Student: Which surface of the target does this nanobody cover?

Tutor: Mostly helices, along with a neighboring strand region, on an RF-1 domain-containing protein from Lentisphaerota. All structures and binding effects here are computed, and none has been tested experimentally.

Student: The target reads: MENRDDFLKLDDSALSACCELEFFKGSGNGGQKRNKTSSAVRVHLKAFDLSASDCTERSQHRNRANALAKLRHSLALTVRETPAEPPERMECALNHPSYPLFLAHLLDVAAEQGWELKPAAARLGVTPTALVKLFARDPALWTHVNAARTAAGLPALRRP

The starting binder, numbered sequentially rather than by an antibody scheme, is: QVQLVESGGGLVQAGASLRLSCAASGSIDDINIFIMGWYRQAPGKQRELVAAIIIGDGSTNYADSVKGRFTISRDRAKNMVYLQMNSLKPEDTAVYYCNFHYLEFYQAFDSWGQGTQVTVSS

Predicted starting complex, target first:
Amino acid sequence: MENRDDFLKLDDSALSACCELEFFKGSGNGGQKRNKTSSAVRVHLKAFDLSASDCTERSQHRNRANALAKLRHSLALTVRETPAEPPERMECALNHPSYPLFLAHLLDVAAEQGWELKPAAARLGVTPTALVKLFARDPALWTHVNAARTAAGLPALRRP
Amino acid sequence: QVQLVESGGGLVQAGASLRLSCAASGSIDDINIFIMGWYRQAPGKQRELVAAIIIGDGSTNYADSVKGRFTISRDRAKNMVYLQMNSLKPEDTAVYYCNFHYLEFYQAFDSWGQGTQVTVSS
Repeated sequence: MENRDDFLKLDDSALSACCELEFFKGSGNGGQKRNKTSSAVRVHLKAFDLSASDCTERSQHRNRANALAKLRHSLALTVRETPAEPPERMECALNHPSYPLFLAHLLDVAAEQGWELKPAAARLGVTPTALVKLFARDPALWTHVNAARTAAGLPALRRP
Repeated sequence: QVQLVESGGGLVQAGASLRLSCAASGSIDDINIFIMGWYRQAPGKQRELVAAIIIGDGSTNYADSVKGRFTISRDRAKNMVYLQMNSLKPEDTAVYYCNFHYLEFYQAFDSWGQGTQVTVSS
């Protein structure tokens, strides 16, 4: 079946086609409900049983794009693949389209090394300090790494 | 938010078995659970990891003191996690808590159950 990376490489249209979509009215915003338009979007990727939603925009199209971005981030954080393949480059901006793939591969290496900082940094070709900084810039990544370390019986990392 | 309820604790003799259950409920539509775990706390001691499942790869981790005796498992369809505890010892006496780590949007959270008492008499 298709693996994590296959889904992370799809554009929005193709990824959307792999999801069940639900359209609904967003809660709490605006006074009167506008006509029967449901602008909020939930996407569900059955292959990994992952969901995301967004209702922050007036446009259903933009809310779908936002929900898909959240879905890619969750997929990268939560699904590990083996054997780990390090990212080709140890830099990727948080807003770059390749960030979910970078994140997924970064975490595959971390998991393969038992969430231990020094072995993971060595395998990635960076210093332990640089790796901690990479983890810290994405709050969900930081919390995820520390939850995984705690589940492995290791002390939590301290913020740089 | 995810709500957790433990059950299955009790008083047993050394050598016996117990099965703890943890049910997840509440608002789970936008929740992506990625770690499920059992922790325990004996009187006067720090809470310690007993067992955890990392959902994404299915790997499991156990405290050394319970390896070979305890088994963690889950039922995805029922939003349940279990701890099968065999060959119980008095040292296993503690309050047992289940814990889920999950993503909601771009944030990671955890939830804890209320705890269930396990008492093992000699």

The first mutant has serine in place of Gly56 and isoleucine in place of Ala108. What do the original residues touch?

Tutor: Gly56, in CDR2, grazes target Thr78, Val79 and Arg80; Ala108, in CDR3, rests against target Thr143. Predicted binding is weaker, and no reliable pose emerges. Either larger side chain might crowd the interface.

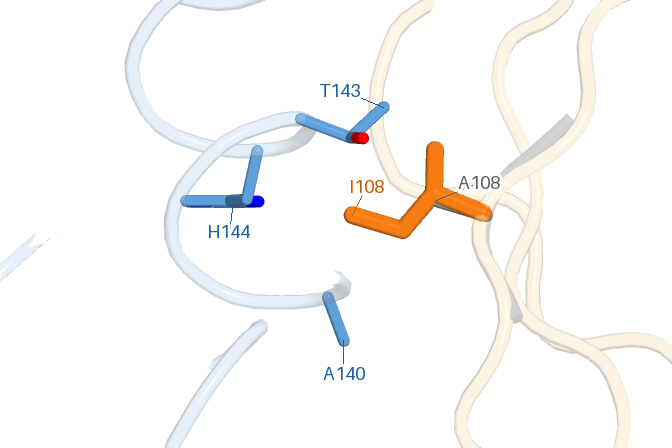
Isoleucine replaces Ala108 near target Ala140, Thr143 and His144, with the old side chain gray, the new orange and target residues blue. Each close-up shows one of several predicted models, with close polar atoms joined by dashes; some don't hold up in repeat predictions, and the text doesn't count them.

Student: What about phenylalanine in place of Tyr106?

Tutor: This CDR3 tyrosine lies against target Lys70 and His73. The substitution is predicted to improve binding, making this mutant the incumbent, the best design so far. Phenylalanine keeps both contacts and adds target Ala69, perhaps settling better without the hydroxyl.

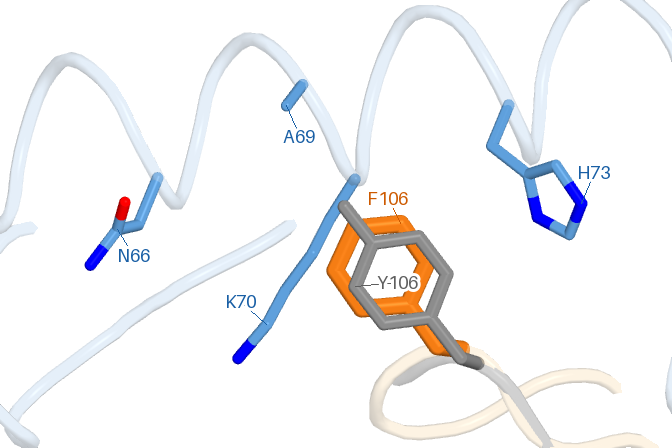
Phenylalanine replaces Tyr106 near target Ala69, Lys70 and His73.

Student: And leucine in place of Phe106?

Tutor: The ring spans target Ala69, Lys70 and His73. The change is predicted to impair binding, so phenylalanine stays. Leucine reaches only Lys70, suggesting that hydrophobicity alone is insufficient here.

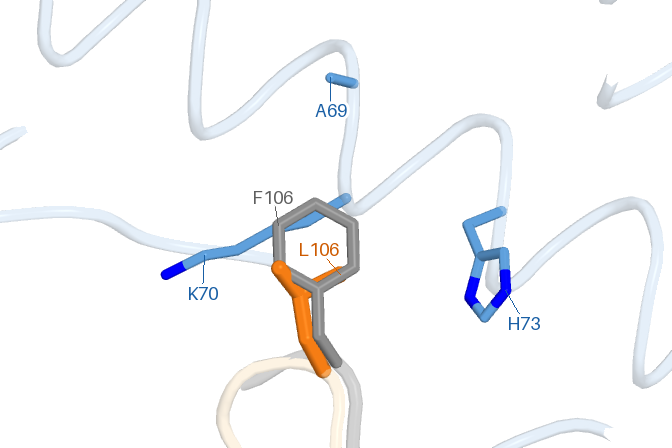
Leucine replaces Phe106 near target Ala69, Lys70 and His73.

Student: What does tyrosine in place of Asp110 do?

Tutor: Asp110, in CDR3, has no consistent contact with the target. This mutant is far less likely to bind, by the model, and is dropped. Its placement is uncertain, so contacts offer no explanation.

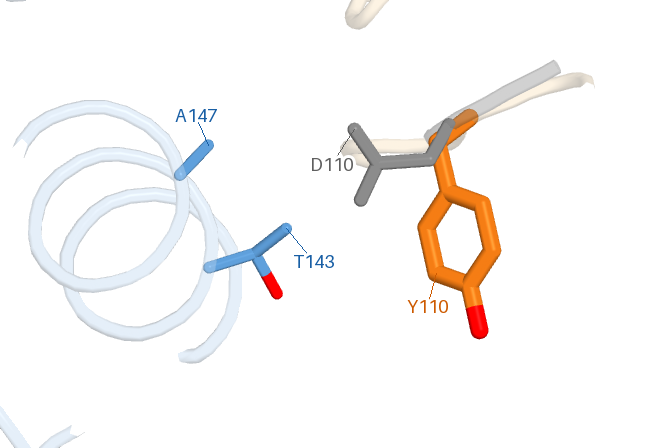
Tyrosine replaces Asp110, shown with target Thr143 and Ala147.

Student: How about phenylalanine in place of Ile54?

Tutor: Ile54, in CDR2, only brushes target Trp115, Ala148 and Ala151. Predicted binding is much stronger, and this becomes the incumbent. The ring sits against target Ala148, Ala151 and Ala152, while binder Gly56 gains a backbone-to-backbone hydrogen bond with target Arg80. Small alanine side chains probably leave a nonpolar surface that a flat ring covers well.

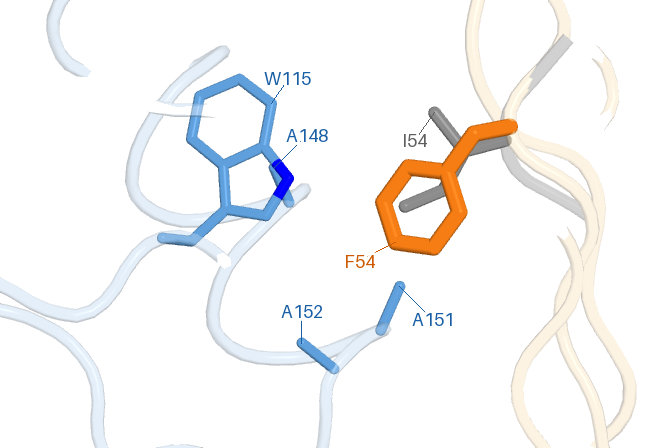
Phenylalanine replaces Ile54 near target Trp115, Ala148, Ala151 and Ala152.

Student: And tryptophan in place of Phe54?

Tutor: Phenylalanine covers those three target alanines. The swap is predicted to destabilize the complex greatly, so Phe54 remains. Tryptophan retains only Ala151, and the Gly56 hydrogen bond disappears. The double ring is probably too bulky to seat properly.

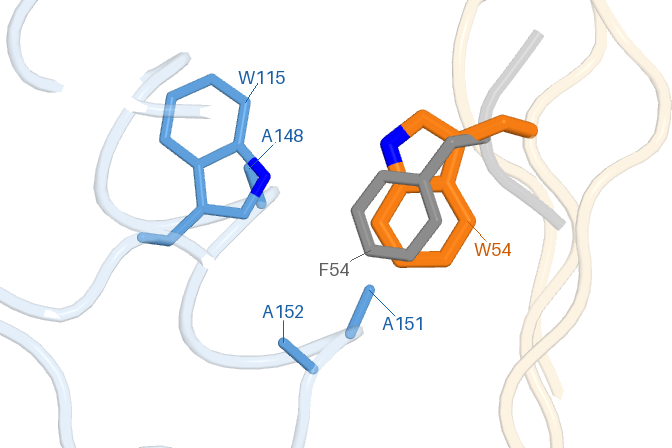
Tryptophan replaces Phe54 near target Trp115, Ala148, Ala151 and Ala152.

Student: What about tyrosine in place of Asp29, with leucine in place of Phe54?

Tutor: Asp29, in CDR1, skims target Arg42 and Ser51, while Phe54 occupies the alanine patch. The pair is predicted to be strongly deleterious and is discarded. Tyrosine meets Arg42, but leucine makes only glancing contact with Ala151. Lost coverage of the patch is a plausible cause, though the two effects cannot be separated.

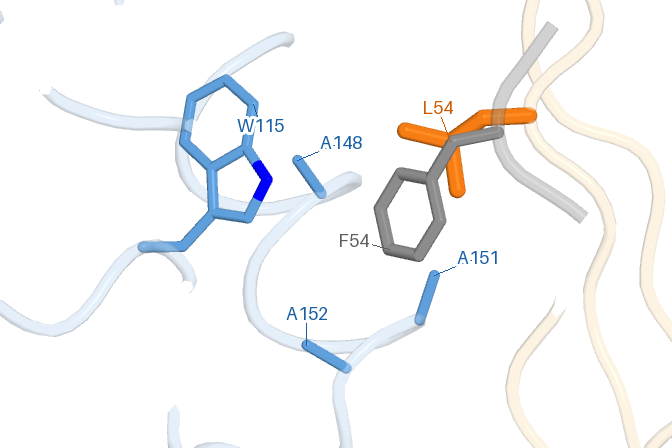
Leucine replaces Phe54 near target Trp115, Ala148, Ala151 and Ala152.

Student: Next come glutamine in place of Phe34 and aspartate in place of Phe106.

Tutor: Phe34, in CDR1, leans on target Thr78 and His144; Phe106 lies along target Ala69, Lys70 and His73. Together the substitutions are predicted to be beneficial, and both enter the incumbent. Gln34 hydrogen-bonds to Thr78 and His144, while Asp106 touches Lys70 and hydrogen-bonds to His73. Binder His101 gains contact with target Thr143 and His144, although some contacts elsewhere go, including binder Asp30's hydrogen bond to target Ser53. Polar side chains may suit these polar neighbors, but neither substitution earns the credit alone.

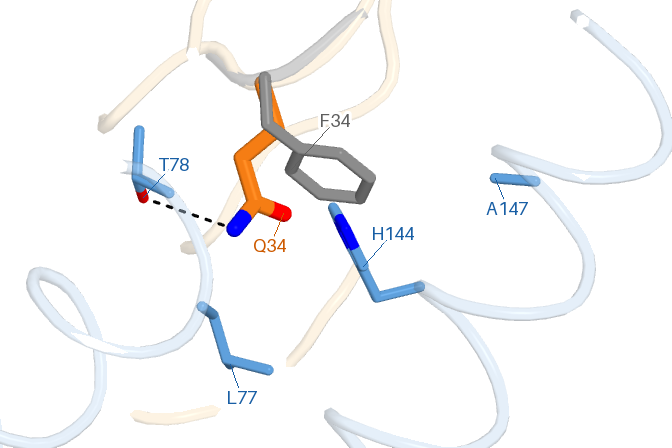
Glutamine replaces Phe34 near target Leu77, Thr78, His144 and Ala147.

Student: What happens with leucine in place of Asn32 and glutamate in place of Gln34?

Tutor: Asn32, in CDR1, contacts target Leu50 and hydrogen-bonds to target Ser74 and the Ser51 backbone. Gln34 bonds to target Thr78 and His144. Predicted binding is far weaker, with no dependable pose, and the incumbent stands. Leucine's side chain cannot hydrogen-bond, and glutamate trades a donor for a negative charge; either could be responsible.

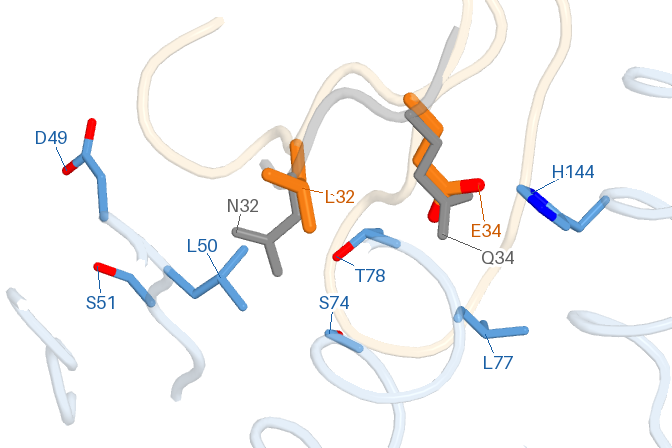
Leucine replaces Asn32 and glutamate replaces Gln34 near target Ser51, Ser74, Thr78 and His144.

Student: And valine in place of Ile33, with alanine in place of Gly56?

Tutor: Ile33, in CDR1, just reaches target Thr78, and Gly56 has its backbone bond to target Arg80. This mutant is more likely to bind, by the model, and takes over as incumbent. Val33 makes no lasting contact, and Ala56 merely grazes Thr78 and Arg80. Elsewhere, binder Asn32 gains a hydrogen bond to Thr78, binder Asn61 gains one to the target's Ala152 backbone, and binder Ile35 regains contact with target Ala151. The bonds from Asn32 to target Ser51 and from Gln34 to target His144 are lost. Any benefit therefore seems indirect, perhaps from loops resettling.

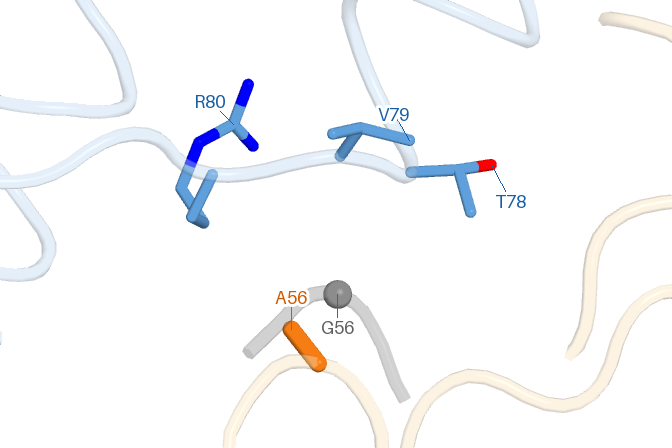
Alanine replaces Gly56 near target Thr78, Val79 and Arg80.

Student: How about valine in place of Ile35 and isoleucine in place of Phe54?

Tutor: Ile35, in CDR1, covers target Ala147, Ala148 and Ala151; Phe54 now meets target Trp115, Ala148 and Ala151. The combination is predicted to impair binding severely and is not kept. The model finds no convincing arrangement. Shrinking both side chains may leave the patch underfilled, though valine's share is unknown.

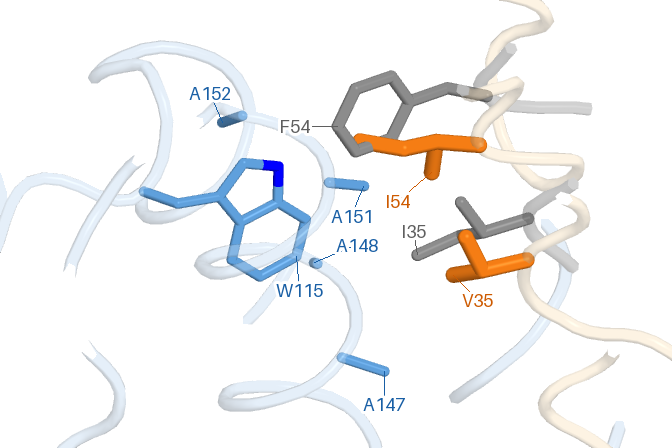
Valine replaces Ile35 and isoleucine replaces Phe54 near target Trp115, Ala147, Ala148 and Ala151.

Student: What about alanine in place of Asp106?

Tutor: In the incumbent, aspartate sits against target Lys70 and His73. The substitution is predicted to destabilize the complex, so aspartate stays. Alanine touches only Lys70, and neighboring binder Phe105 loses target Ser51. Shorter reach and the loss of a negative charge near lysine may both matter.

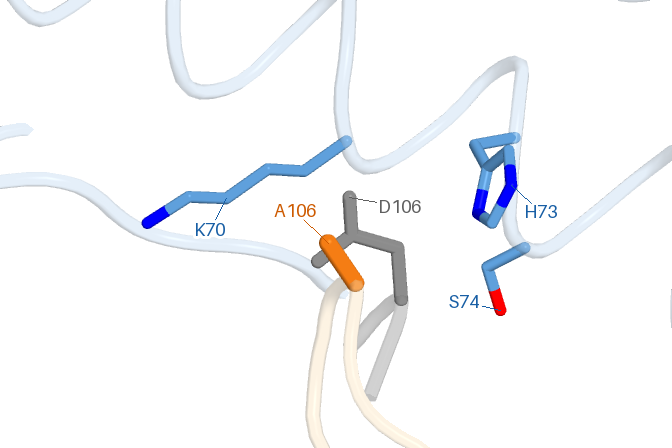
Alanine replaces Asp106 near target Lys70, His73 and Ser74.

Student: And tyrosine in place of Phe105?

Tutor: This CDR3 ring lies across target Ser51, Ala52, Ser53 and Lys70. The change is predicted to be neutral, leaving the incumbent as it is. Tyrosine keeps those contacts and adds hydrogen bonds to target Arg42 and Ser53, which may only repay the cost of removing water from these polar groups.

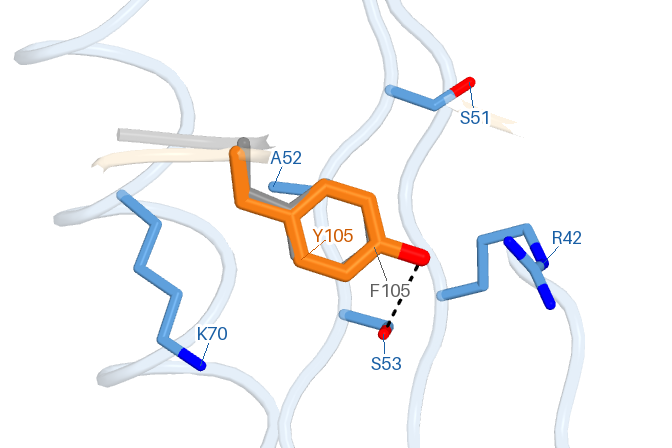
Tyrosine replaces Phe105 near target Arg42, Ser51, Ala52, Ser53 and Lys70.

Student: What does tyrosine in place of Asp106 do?

Tutor: That restores the starting residue where aspartate touches target Lys70 and His73. Predicted binding is much weaker, and Asp106 is retained. Tyrosine still meets both, but binder Phe105 loses target Ser51 and Ala52. The larger, uncharged side chain may displace its neighbor while forfeiting attraction to the lysine.

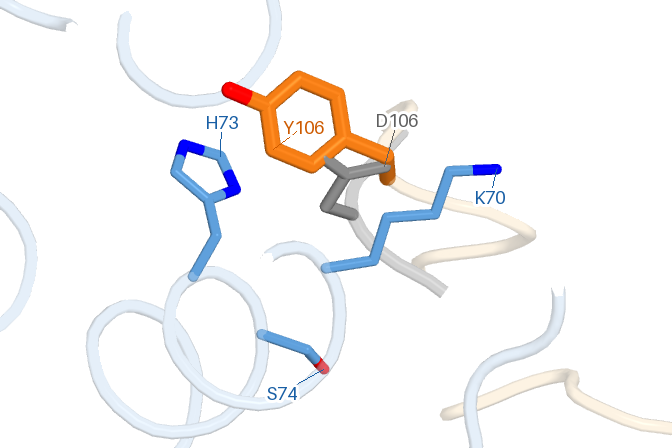
Tyrosine replaces Asp106 near target Lys70, His73 and Ser74.

Student: And tyrosine in place of Gln34?

Tutor: Glutamine hydrogen-bonds to target Thr78 and also contacts target His144. The substitution is predicted to be highly deleterious, so Gln34 stays. Tyrosine keeps only His144. Binder Ala56 moves against target Arg80, but binder Asn32 and Asn61 lose their hydrogen bonds to target Thr78 and Ala152, and binder His101 loses target Thr143. The rigid ring seems to unsettle the surrounding interface.

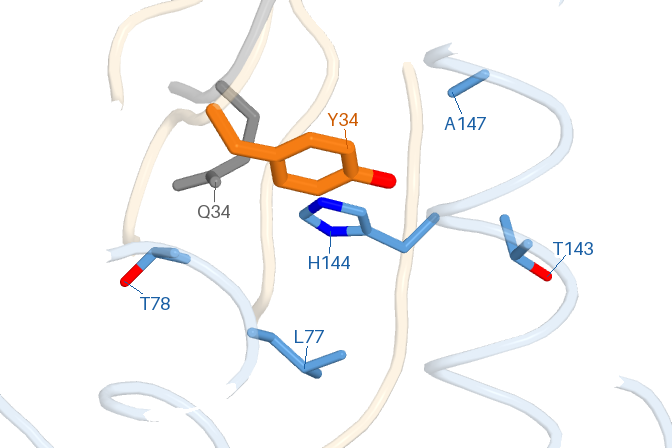
Tyrosine replaces Gln34 near target Leu77, Thr78, Thr143 and His144.

Student: Which design is best overall?

Tutor: The incumbent carrying Val33, Gln34, Phe54, Ala56 and Asp106. Its predicted binding is far stronger than the starting design's, and its interface is modeled with confidence.

Its sequence is: QVQLVESGGGLVQAGASLRLSCAASGSIDDINVQIMGWYRQAPGKQRELVAAIFIADGSTNYADSVKGRFTISRDRAKNMVYLQMNSLKPEDTAVYYCNFHYLEFDQAFDSWGQGTQVTVSS

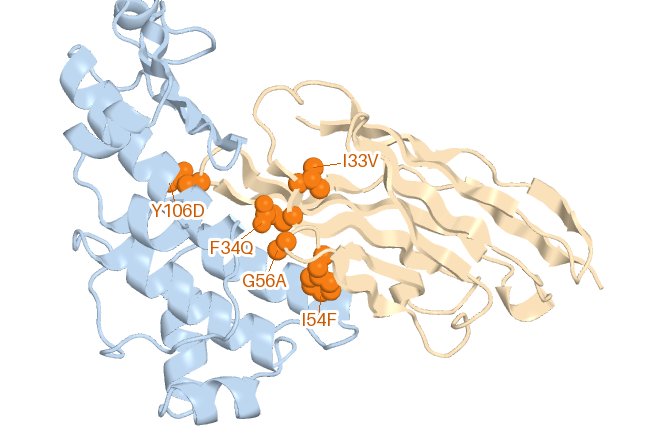
The final complex shows the target in pale blue, the binder in pale orange and side chains differing from the start as orange spheres.

Student: So what does this target want from a binder?

Tutor: The predictions favor well-fitted nonpolar cover for the target's alanine-rich helix: phenylalanine at binder position 54, the largest single-substitution gain, alongside Ile35. Around target Thr78 they favor hydrogen-bonding amides, binder Asn32 and Gln34. Beside target Lys70 and His73 they favor aspartate at binder position 106, with phenylalanine or tyrosine at 105 covering the strand.

Binder Asp30's salt bridge to target Arg42, His101 against target His144 and Leu103 against target Leu77 also support the modeled interface, though none is varied here.

The predictions argue against tryptophan or aliphatic residues at binder position 54, tyrosine at 34, 106 or 110, and leucine or alanine at 106. They favor side chains that fit while preserving their neighbors' contacts over those that simply add bulk or hydrogen bonds.